Edits to an antibody Fv against YhbY

The target was the ribosome assembly RNA-binding protein YhbY from Oligoflexus.

Target sequence (residues unprefixed): MKKLTSRQIKYLRGQAHHLNPVVIVGQYGVTEAVLREVETTLNFHELIKVQIRCDDQMEMRDMMDRLTDGVKATLVQVIGHKAVLYRPSAEKKIRIPV

Starting Fv (heavy chain H:, light chain L:, each numbered sequentially): VH: EVQLVESGGGLVQPGGSLRLSCAASGLTLSSYFMSWVRQAPGKGLEWVSVFYDDDNTNNADSVKGRFTISRDNSKNTLYLQMNSLRAEDTAVYYCARIEEGFSMDVWGQGTTVTVSS VL: DIQMTQSPSSLSASVGDRVTITCRASQSIGYRLNWYQQKPGKAPKLLIYAADNLQSGVPSRFSGSGSGTDFTLTISSLQPEDFAIYYCQEYDSYTITFTFGPGTKVDIK

In silico complex, binder last:
Amino acid sequence: MKKLTSRQIKYLRGQAHHLNPVVIVGQYGVTEAVLREVETTLNFHELIKVQIRCDDQMEMRDMMDRLTDGVKATLVQVIGHKAVLYRPSAEKKIRIPV
Amino acid sequence: EVQLVESGGGLVQPGGSLRLSCAASGLTLSSYFMSWVRQAPGKGLEWVSVFYDDDNTNNADSVKGRFTISRDNSKNTLYLQMNSLRAEDTAVYYCARIEEGFSMDVWGQGTTVTVSS
Amino acid sequence: DIQMTQSPSSLSASVGDRVTITCRASQSIGYRLNWYQQKPGKAPKLLIYAADNLQSGVPSRFSGSGSGTDFTLTISSLQPEDFAIYYCQEYDSYTITFTFGPGTKVDIK
């Protein structure tokens, strides 16, 4: 995946502001079921918000790393217990600035 | 032990108002998305409202503009303000915790609302 | 808006029978479908989440399968305590809406 510029990340954060969480990482953490849902949702929407149920900051960061590594996505933003993920599809539905 | 306990149901005239409460114990409500689901006598389950956070809530079309979901974190309590009540709002109202898969994994026992003249 | 249907609307079965209940969504919902059991006078109880994941504390005779538009709840060997109404439920993340199916009643034969 190409590294995003600061301008591109800022644009994506603006686009994500109104998004609602579409995946919840619950009590069992980043399972194959969670990765399956994130994968299919990224293929369709490219920019998604994920809710993470975790009280410990280090565990939460580990879960975010496992999510991004598992689905080969960019972590665009962290807002409390929410992670904004981006992965362009072959259709390039979201046009990011150059 | 995780528990949700609904209260505030009762008999009300059409056009009236009620506020339902859902008190939580064994969990911190601010860590979860929460929902209200109702069931009219002899009927199936119907989603009513969802609370993600103060800026992100939604209601079913059938109650939009009339019902307002809210949460008081200091009291660990979810509310449903129901205005302009109609006969078709007659139901048992459950609150539920939302978890992975947007599944409702913990439910209260329900509180009954009857709207009748 | 997503329309949910369930088949059959009711069935009669004997203890020990294999029971299959289906749920169909009007458009693809991926794996975002949950199953609930409700007994008379009681709140619903979650059985299966995300199409095929067994909720903790639910007996292993319950299983879920399917994706997209067609989903199945299976009870491999029906027990006396399984006579109830079963509901499927979807979530539409784009519209922030939840839809329950109309329910399937499982009665003693």
């Amino acid at each position: 995946m190409k590294k995003l510029t600061s301008r591109q990340i800022k644009y994506l954060r603006g686009q994500a502001h109104h998004l609602n969480p579409v995946v919840i990482v619950g009590q069992y953490g980043v399972t194959e079921a969670v990765l399956r849902e994130v994968e299919t949702t990224l293929n369709f929407h490219e920019l998604i918000k994920v809710q993470i149920r975790c009280d410990d900051q280090m565990e939460m960061r580990d879960m975010m790393d496992r999510l991004t590594d598992g689905v080969k996505a960019t972590l665009v933003q962290v807002i409390g217990h929410k992670a904004v993920l981006y992965r362009p599809s072959a259709e390039k539905k979201i046009r990011i600035p150059v | 032990e995780v528990q949700l306990v609904e209260s505030g149901g009762g008999l009300v005239q059409p056009g009236g108002s009620l506020r339902l409460s859902c008190a939580a114990s064994g969990l911190t409500l601010s860590s979860y998305f929460m929902s209200w689901v109702r069931q009219a006598p002899g009927k199936g389950l119907e989603w009513v409202s969802v609370f993600y956070d103060d800026d992100n809530t939604n209601n079913a079309d059938s109650v939009k503009g009339r019902f307002t979901i809210s949460r008081d974190n200091s009291k660990n309590t979810l509310y449903l303000q129901m205005n302009s009540l109609r006969a078709e709002d007659t139901a048992v109202y459950y609150c539920a915790r939302i978890e992975e898969g947007f599944s409702m994994d913990v439910w209260g026992q329900g509180t009954t609302v009857t709207v009748s003249s | 808006d997503i329309q949910m249907t369930q088949s059959p609307s009711s069935l009669s079965a004997s203890v020990g029978d294999r029971v299959t209940i289906t749920c169909r969504a009007s458009q693809s919902i991926g794996y975002r479908l949950n199953w609930y059991q409700q007994k008379p006078g009681k709140a619903p109880k979650l059985l299966i989440y995300a199409a095929d994941n067994l909720q903790s504390g639910v007996p292993s005779r319950f299983s879920g399968s399917g994706s997209g538009t067609d989903f199945t709840l299976t009870i491999s060997s029906l027990q006396p305590e399984d006579f109830a109404i079963y509901y499927c439920q979807e979530y539409d993340s784009y519209t922030i809406t939840f839809t329950f199916g109309p329910g399937t009643k499982v009665d003693i034969k």

All structures and binding effects described here were computed, not measured.

I'd call L:D92G a predicted winner for binding, and it became the incumbent. Neither side chain at this CDR-L3 position kept hold of the target. However, L:R32 gained hydrogen bonds to T41 and the V22 backbone, while L:S93 lost its packing against V22. Removing the charge or freeing the loop may have let the arginine settle.

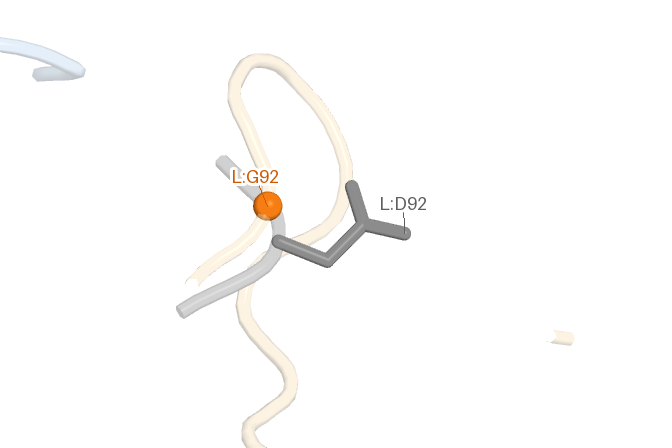
L:D92G is shown with the old residue gray and the new orange; target residues, otherwise blue, were too distant to draw. Dashes in these pictures mark polar contacts in a single prediction; the text counts only contacts that most of the models share.

With L:S93K, the Fv was predicted to bind about as strongly, so the incumbent stayed. The CDR-L3 serine had hydrogen-bonded to H45, which lysine only grazed. L:Y94 gained a backbone hydrogen bond with H45, perhaps compensating, while L:R32 lost its bond to T41.

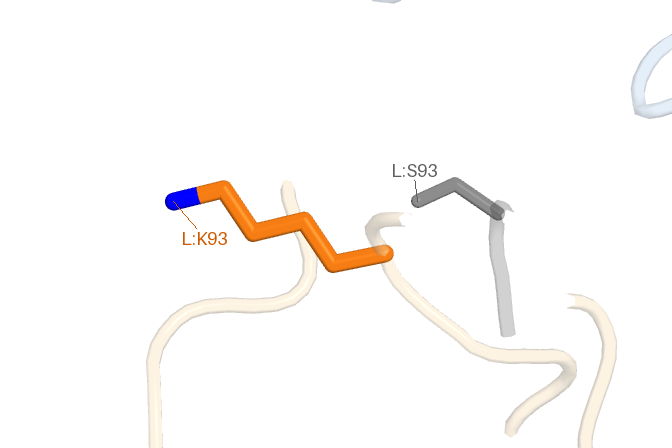
L:S93K is shown with the old binder overlaid on the new pose and no target residue within drawing range.

As a result of H:F102G, predicted affinity fell sharply, and the edit was dropped. The CDR-H3 phenylalanine had lain across V22, V23 and I24, whereas glycine scarcely reached I24. Uncovering this hydrophobic patch probably drove the loss, although light-chain hydrogen bonds to V22 and E37 also disappeared.

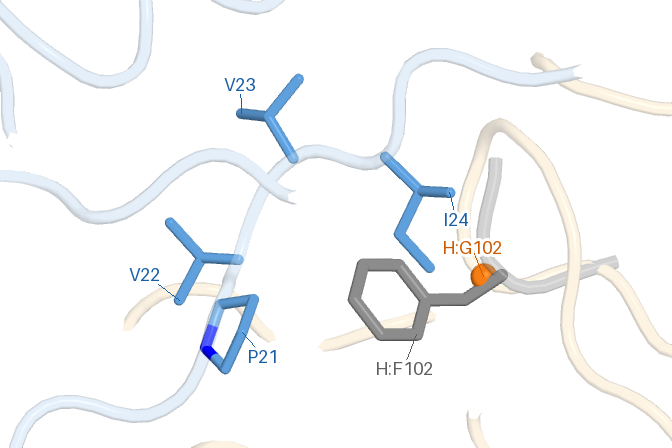
H:F102G is shown with P21, V22, V23 and I24.

On evaluation, L:I96L was predicted to bind more weakly than the incumbent and was set aside. Both isomers rested against N20 from CDR-L3, so the contacts did not explain the difference.

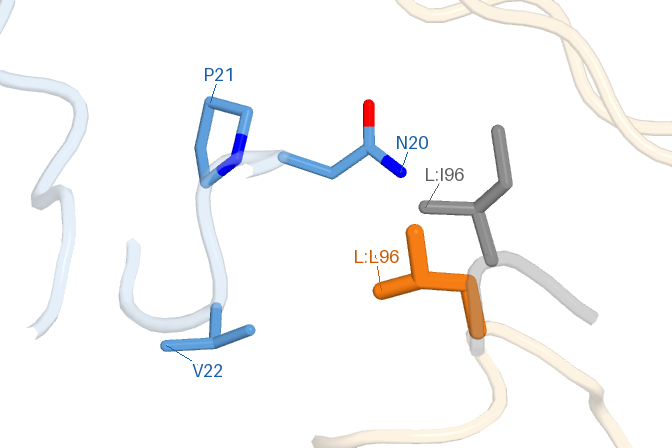
L:I96L is shown with N20, P21 and V22.

Per the predictions, H:Y52R appeared to compromise binding severely, and it was not kept. Arginine preserved this CDR-H2 position's packing against N20 and added a hydrogen bond to it, and L:Y94 gained contacts too. The site may suit a neutral aromatic ring better than a flexible charge that is costly to take out of water.

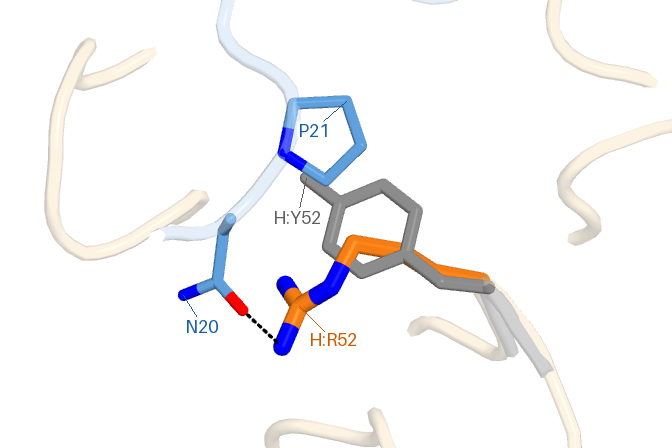
H:Y52R is shown with N20 and P21.

I'd call H:E100N a predicted loser by a wide margin, and the incumbent stood. The CDR-H3 glutamate had leaned on V34, while asparagine turned to Y28 and hydrogen-bonded to the G26 backbone. L:R32 lost its bonds to V22, E37 and T41, suggesting that the disturbance spread to the light chain.

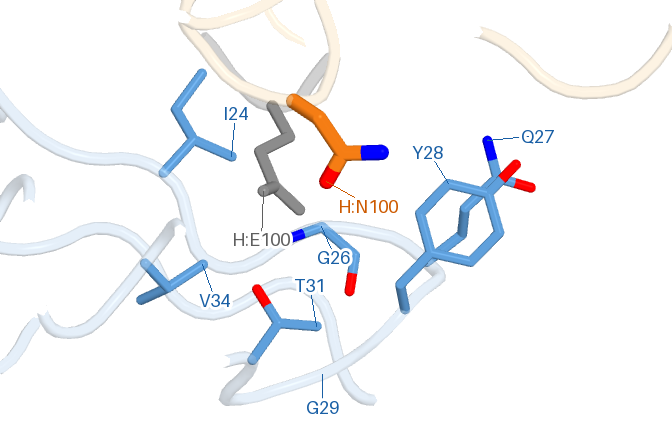
H:E100N is shown with nearby residues including G26, Y28 and V34.

With L:A50L, the Fv was expected to bind about as strongly, and the edit was not adopted. Leucine kept this CDR-L2 position's backbone hydrogen bond with R36 and added packing against A33 and E37. That gain may have been offset as H:D53 lost its salt bridge to K82 and L:R32 its bonds to V22 and E37.

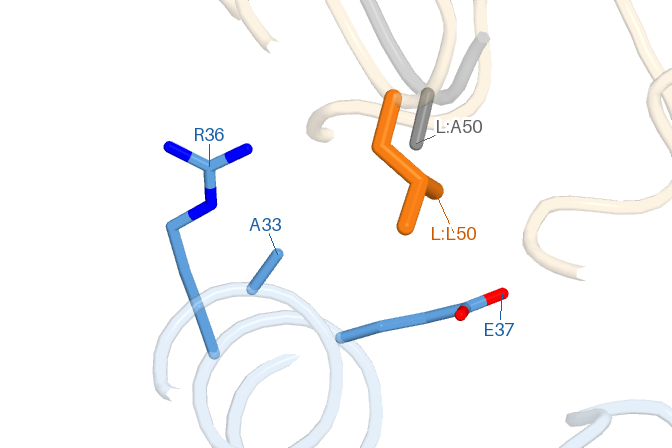
L:A50L is shown with A33, R36 and E37.

As a result of H:F102V, computed affinity decreased greatly, and the variant was discarded. It could not be placed reliably on the target, so its contacts were unknown. Valine, though hydrophobic, was presumably too short to replace the ring across V22, V23 and I24.

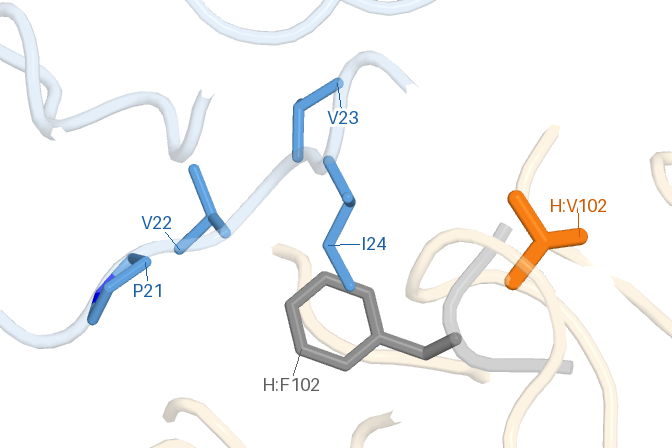
H:F102V is shown with P21, V22, V23 and I24.

When evaluated, H:S31D gave weaker predicted binding than the incumbent and was left out. Serine in CDR-H1 had brushed R53, and aspartate found no lasting partner. Repulsion from the target's nearby D55 was one possible cause.

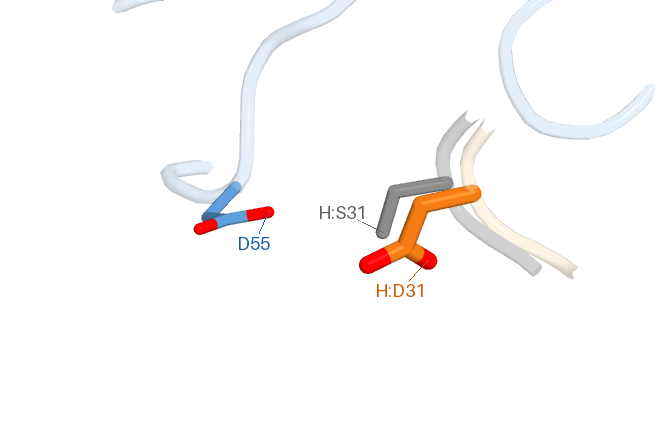
H:S31D is shown with the target's D55.

In the modelling, H:E99S appeared to compromise binding, so the glutamate stayed. From CDR-H3 it had formed a salt bridge with R53 and a hydrogen bond to the Q27 backbone. Serine only skimmed I24 and R53, probably lacking the necessary reach and charge. The salt bridges to K82 and E37 elsewhere also went.

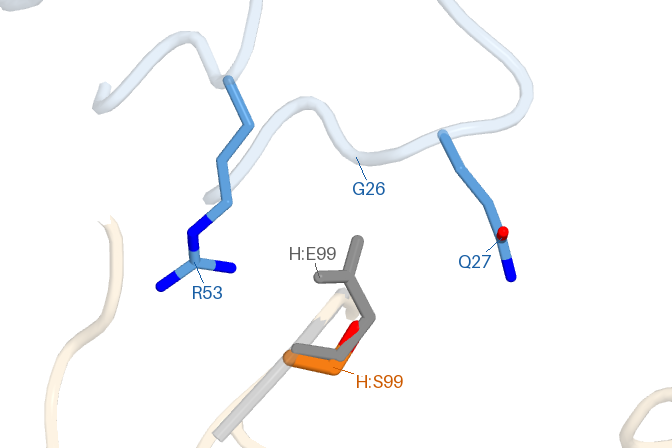
H:E99S is shown with G26, Q27 and R53.

I'd call L:Y91R a loser for predicted binding, and it was not carried forward. The CDR-L3 tyrosine had packed against E37 and hydrogen-bonded to it. Despite its complementary charge, arginine lay against V22 instead, and L:R32 lost its bond to that backbone, perhaps through crowding of like charges.

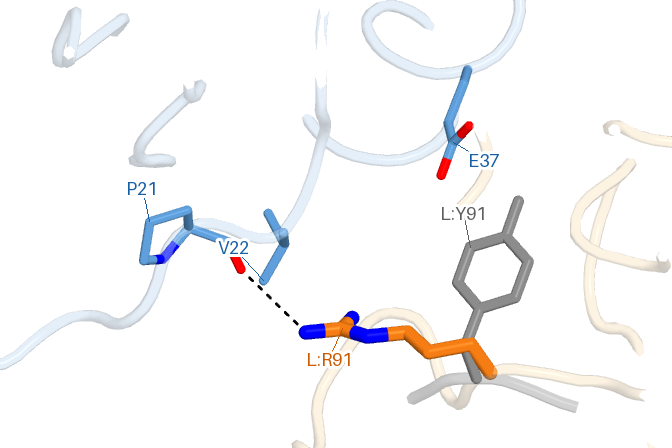
L:Y91R is shown with P21, V22 and E37.

With H:E100D, the Fv was predicted to bind less strongly, and the incumbent remained. Aspartate traded the V34 contact for hydrogen bonds to the G26 and Q27 backbone, and H:D53 lost its bridge to K82. Both shorter replacements left V34, suggesting that length mattered; the milder loss than with asparagine suggested that charge did too.

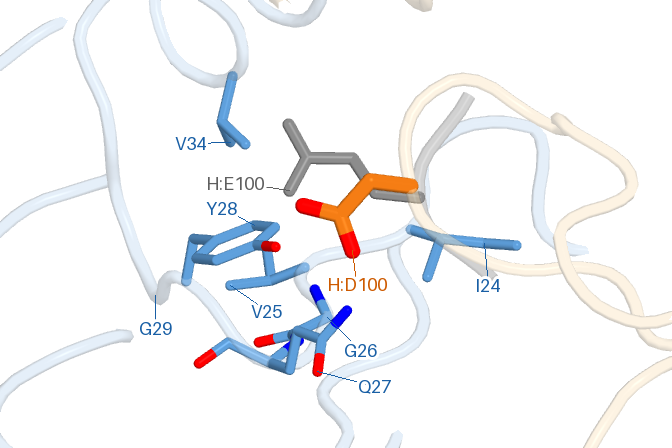
H:E100D is shown with nearby residues including G26, Q27 and V34.

As a result of L:R32K, predicted affinity increased, and the edit joined L:D92G in the incumbent. In CDR-L1, lysine retained the E37 salt bridge and the hydrogen bonds to T41 and the V22 backbone. It also packed against E37, while L:Y94 gained contact with V22. Its smaller charged tip may have fitted this polar site more closely.

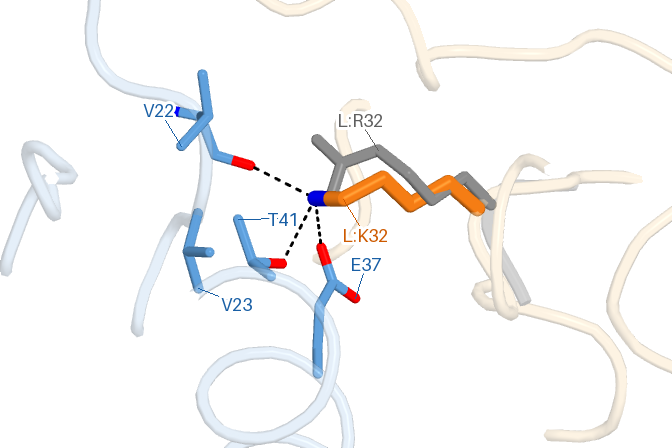
L:R32K is shown with V22, V23, E37 and T41.

Once evaluated, L:T95P was predicted to bind more strongly than the incumbent, which it replaced. Both residues only grazed N20, and L:Y31 lost its packing against T40, so the contacts did not account for the gain. Proline may have stiffened CDR-L3 in a useful shape.

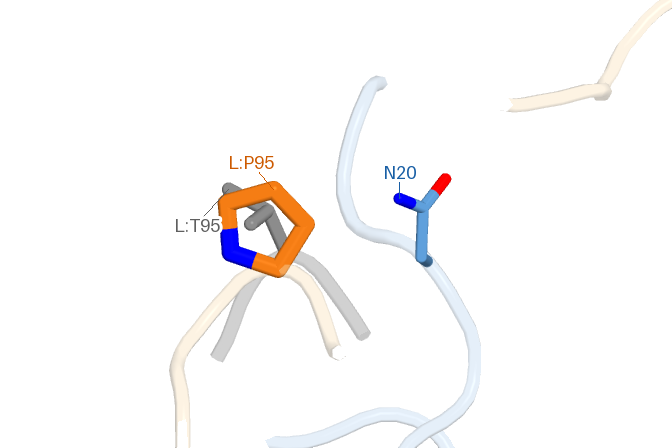
L:T95P is shown with N20.

Per the calculations, H:Y32W appeared neutral for binding and was not retained. Tryptophan in CDR-H1 still rested against R53 but lacked tyrosine's hydrogen bond to it. Its broader ring may have made up the difference.

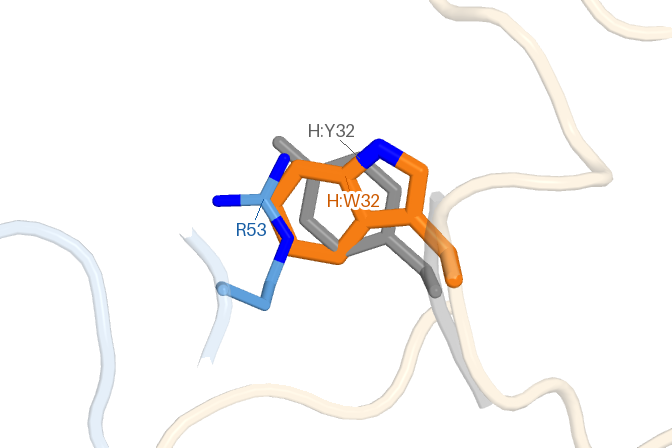
H:Y32W is shown with R53.

I'd call H:N56G neutral for predicted binding, and the incumbent was unchanged. Glycine gave up a CDR-H2 hydrogen bond to N20. Neighbouring H:D55 seemed to compensate, gaining a backbone hydrogen bond with N20, packing against P21 and a salt bridge to K49.

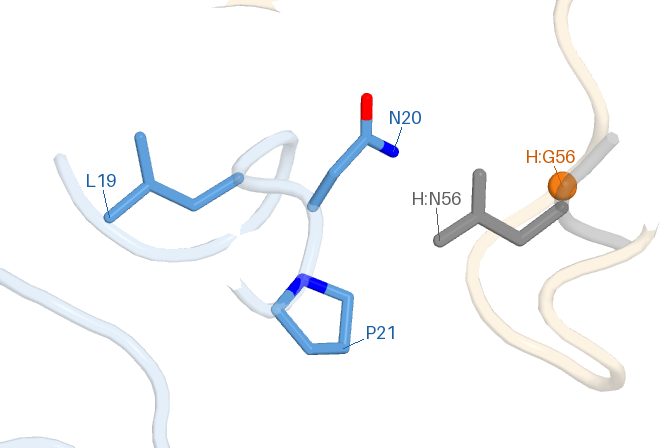
H:N56G is shown with L19, N20 and P21.

The best design overall carried L:D92G, L:R32K and L:T95P. It was predicted to bind far better than the starting Fv, with a confidently modelled interface.

Final sequence: VH: EVQLVESGGGLVQPGGSLRLSCAASGLTLSSYFMSWVRQAPGKGLEWVSVFYDDDNTNNADSVKGRFTISRDNSKNTLYLQMNSLRAEDTAVYYCARIEEGFSMDVWGQGTTVTVSS VL: DIQMTQSPSSLSASVGDRVTITCRASQSIGYKLNWYQQKPGKAPKLLIYAADNLQSGVPSRFSGSGSGTDFTLTISSLQPEDFAIYYCQEYGSYPITFTFGPGTKVDIK

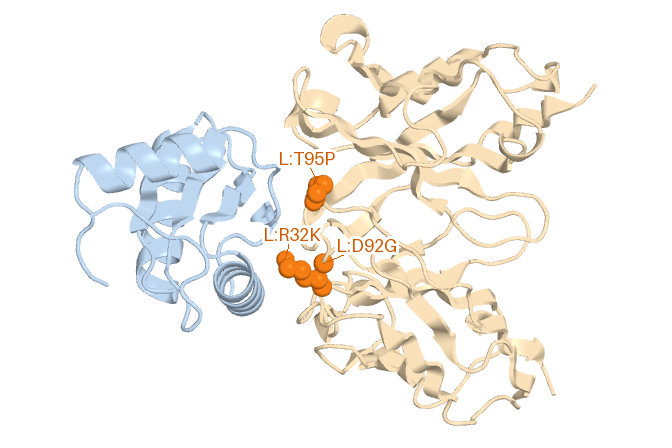
The final complex is shown with YhbY pale blue, the Fv pale orange and the edited side chains as orange spheres.

The predictions favored aromatic cover for the target's stretch from N20 to I24, with H:F102 over the hydrophobic residues and H:Y52 beside N20. H:F33 and L:Y94 also packed there but were never edited. At the helix bearing E37 and T41, lysine at L:32 and tyrosine at L:91 were each preferred to arginine. CDR-H3 did best with long acidic side chains, H:E99 pairing with R53 and H:E100 beside it, while either tyrosine or tryptophan at H:32 served against R53. CDR-L3 favored glycine at L:92, proline at L:95 and isoleucine at L:96, possibly for loop shape.

The predictions argued against shrinking H:F102, shortening either glutamate, putting arginine at H:52 or L:91, and putting aspartate at H:31. A new hydrogen bond alone was a poor guide, since several variants gained one and still lost predicted affinity.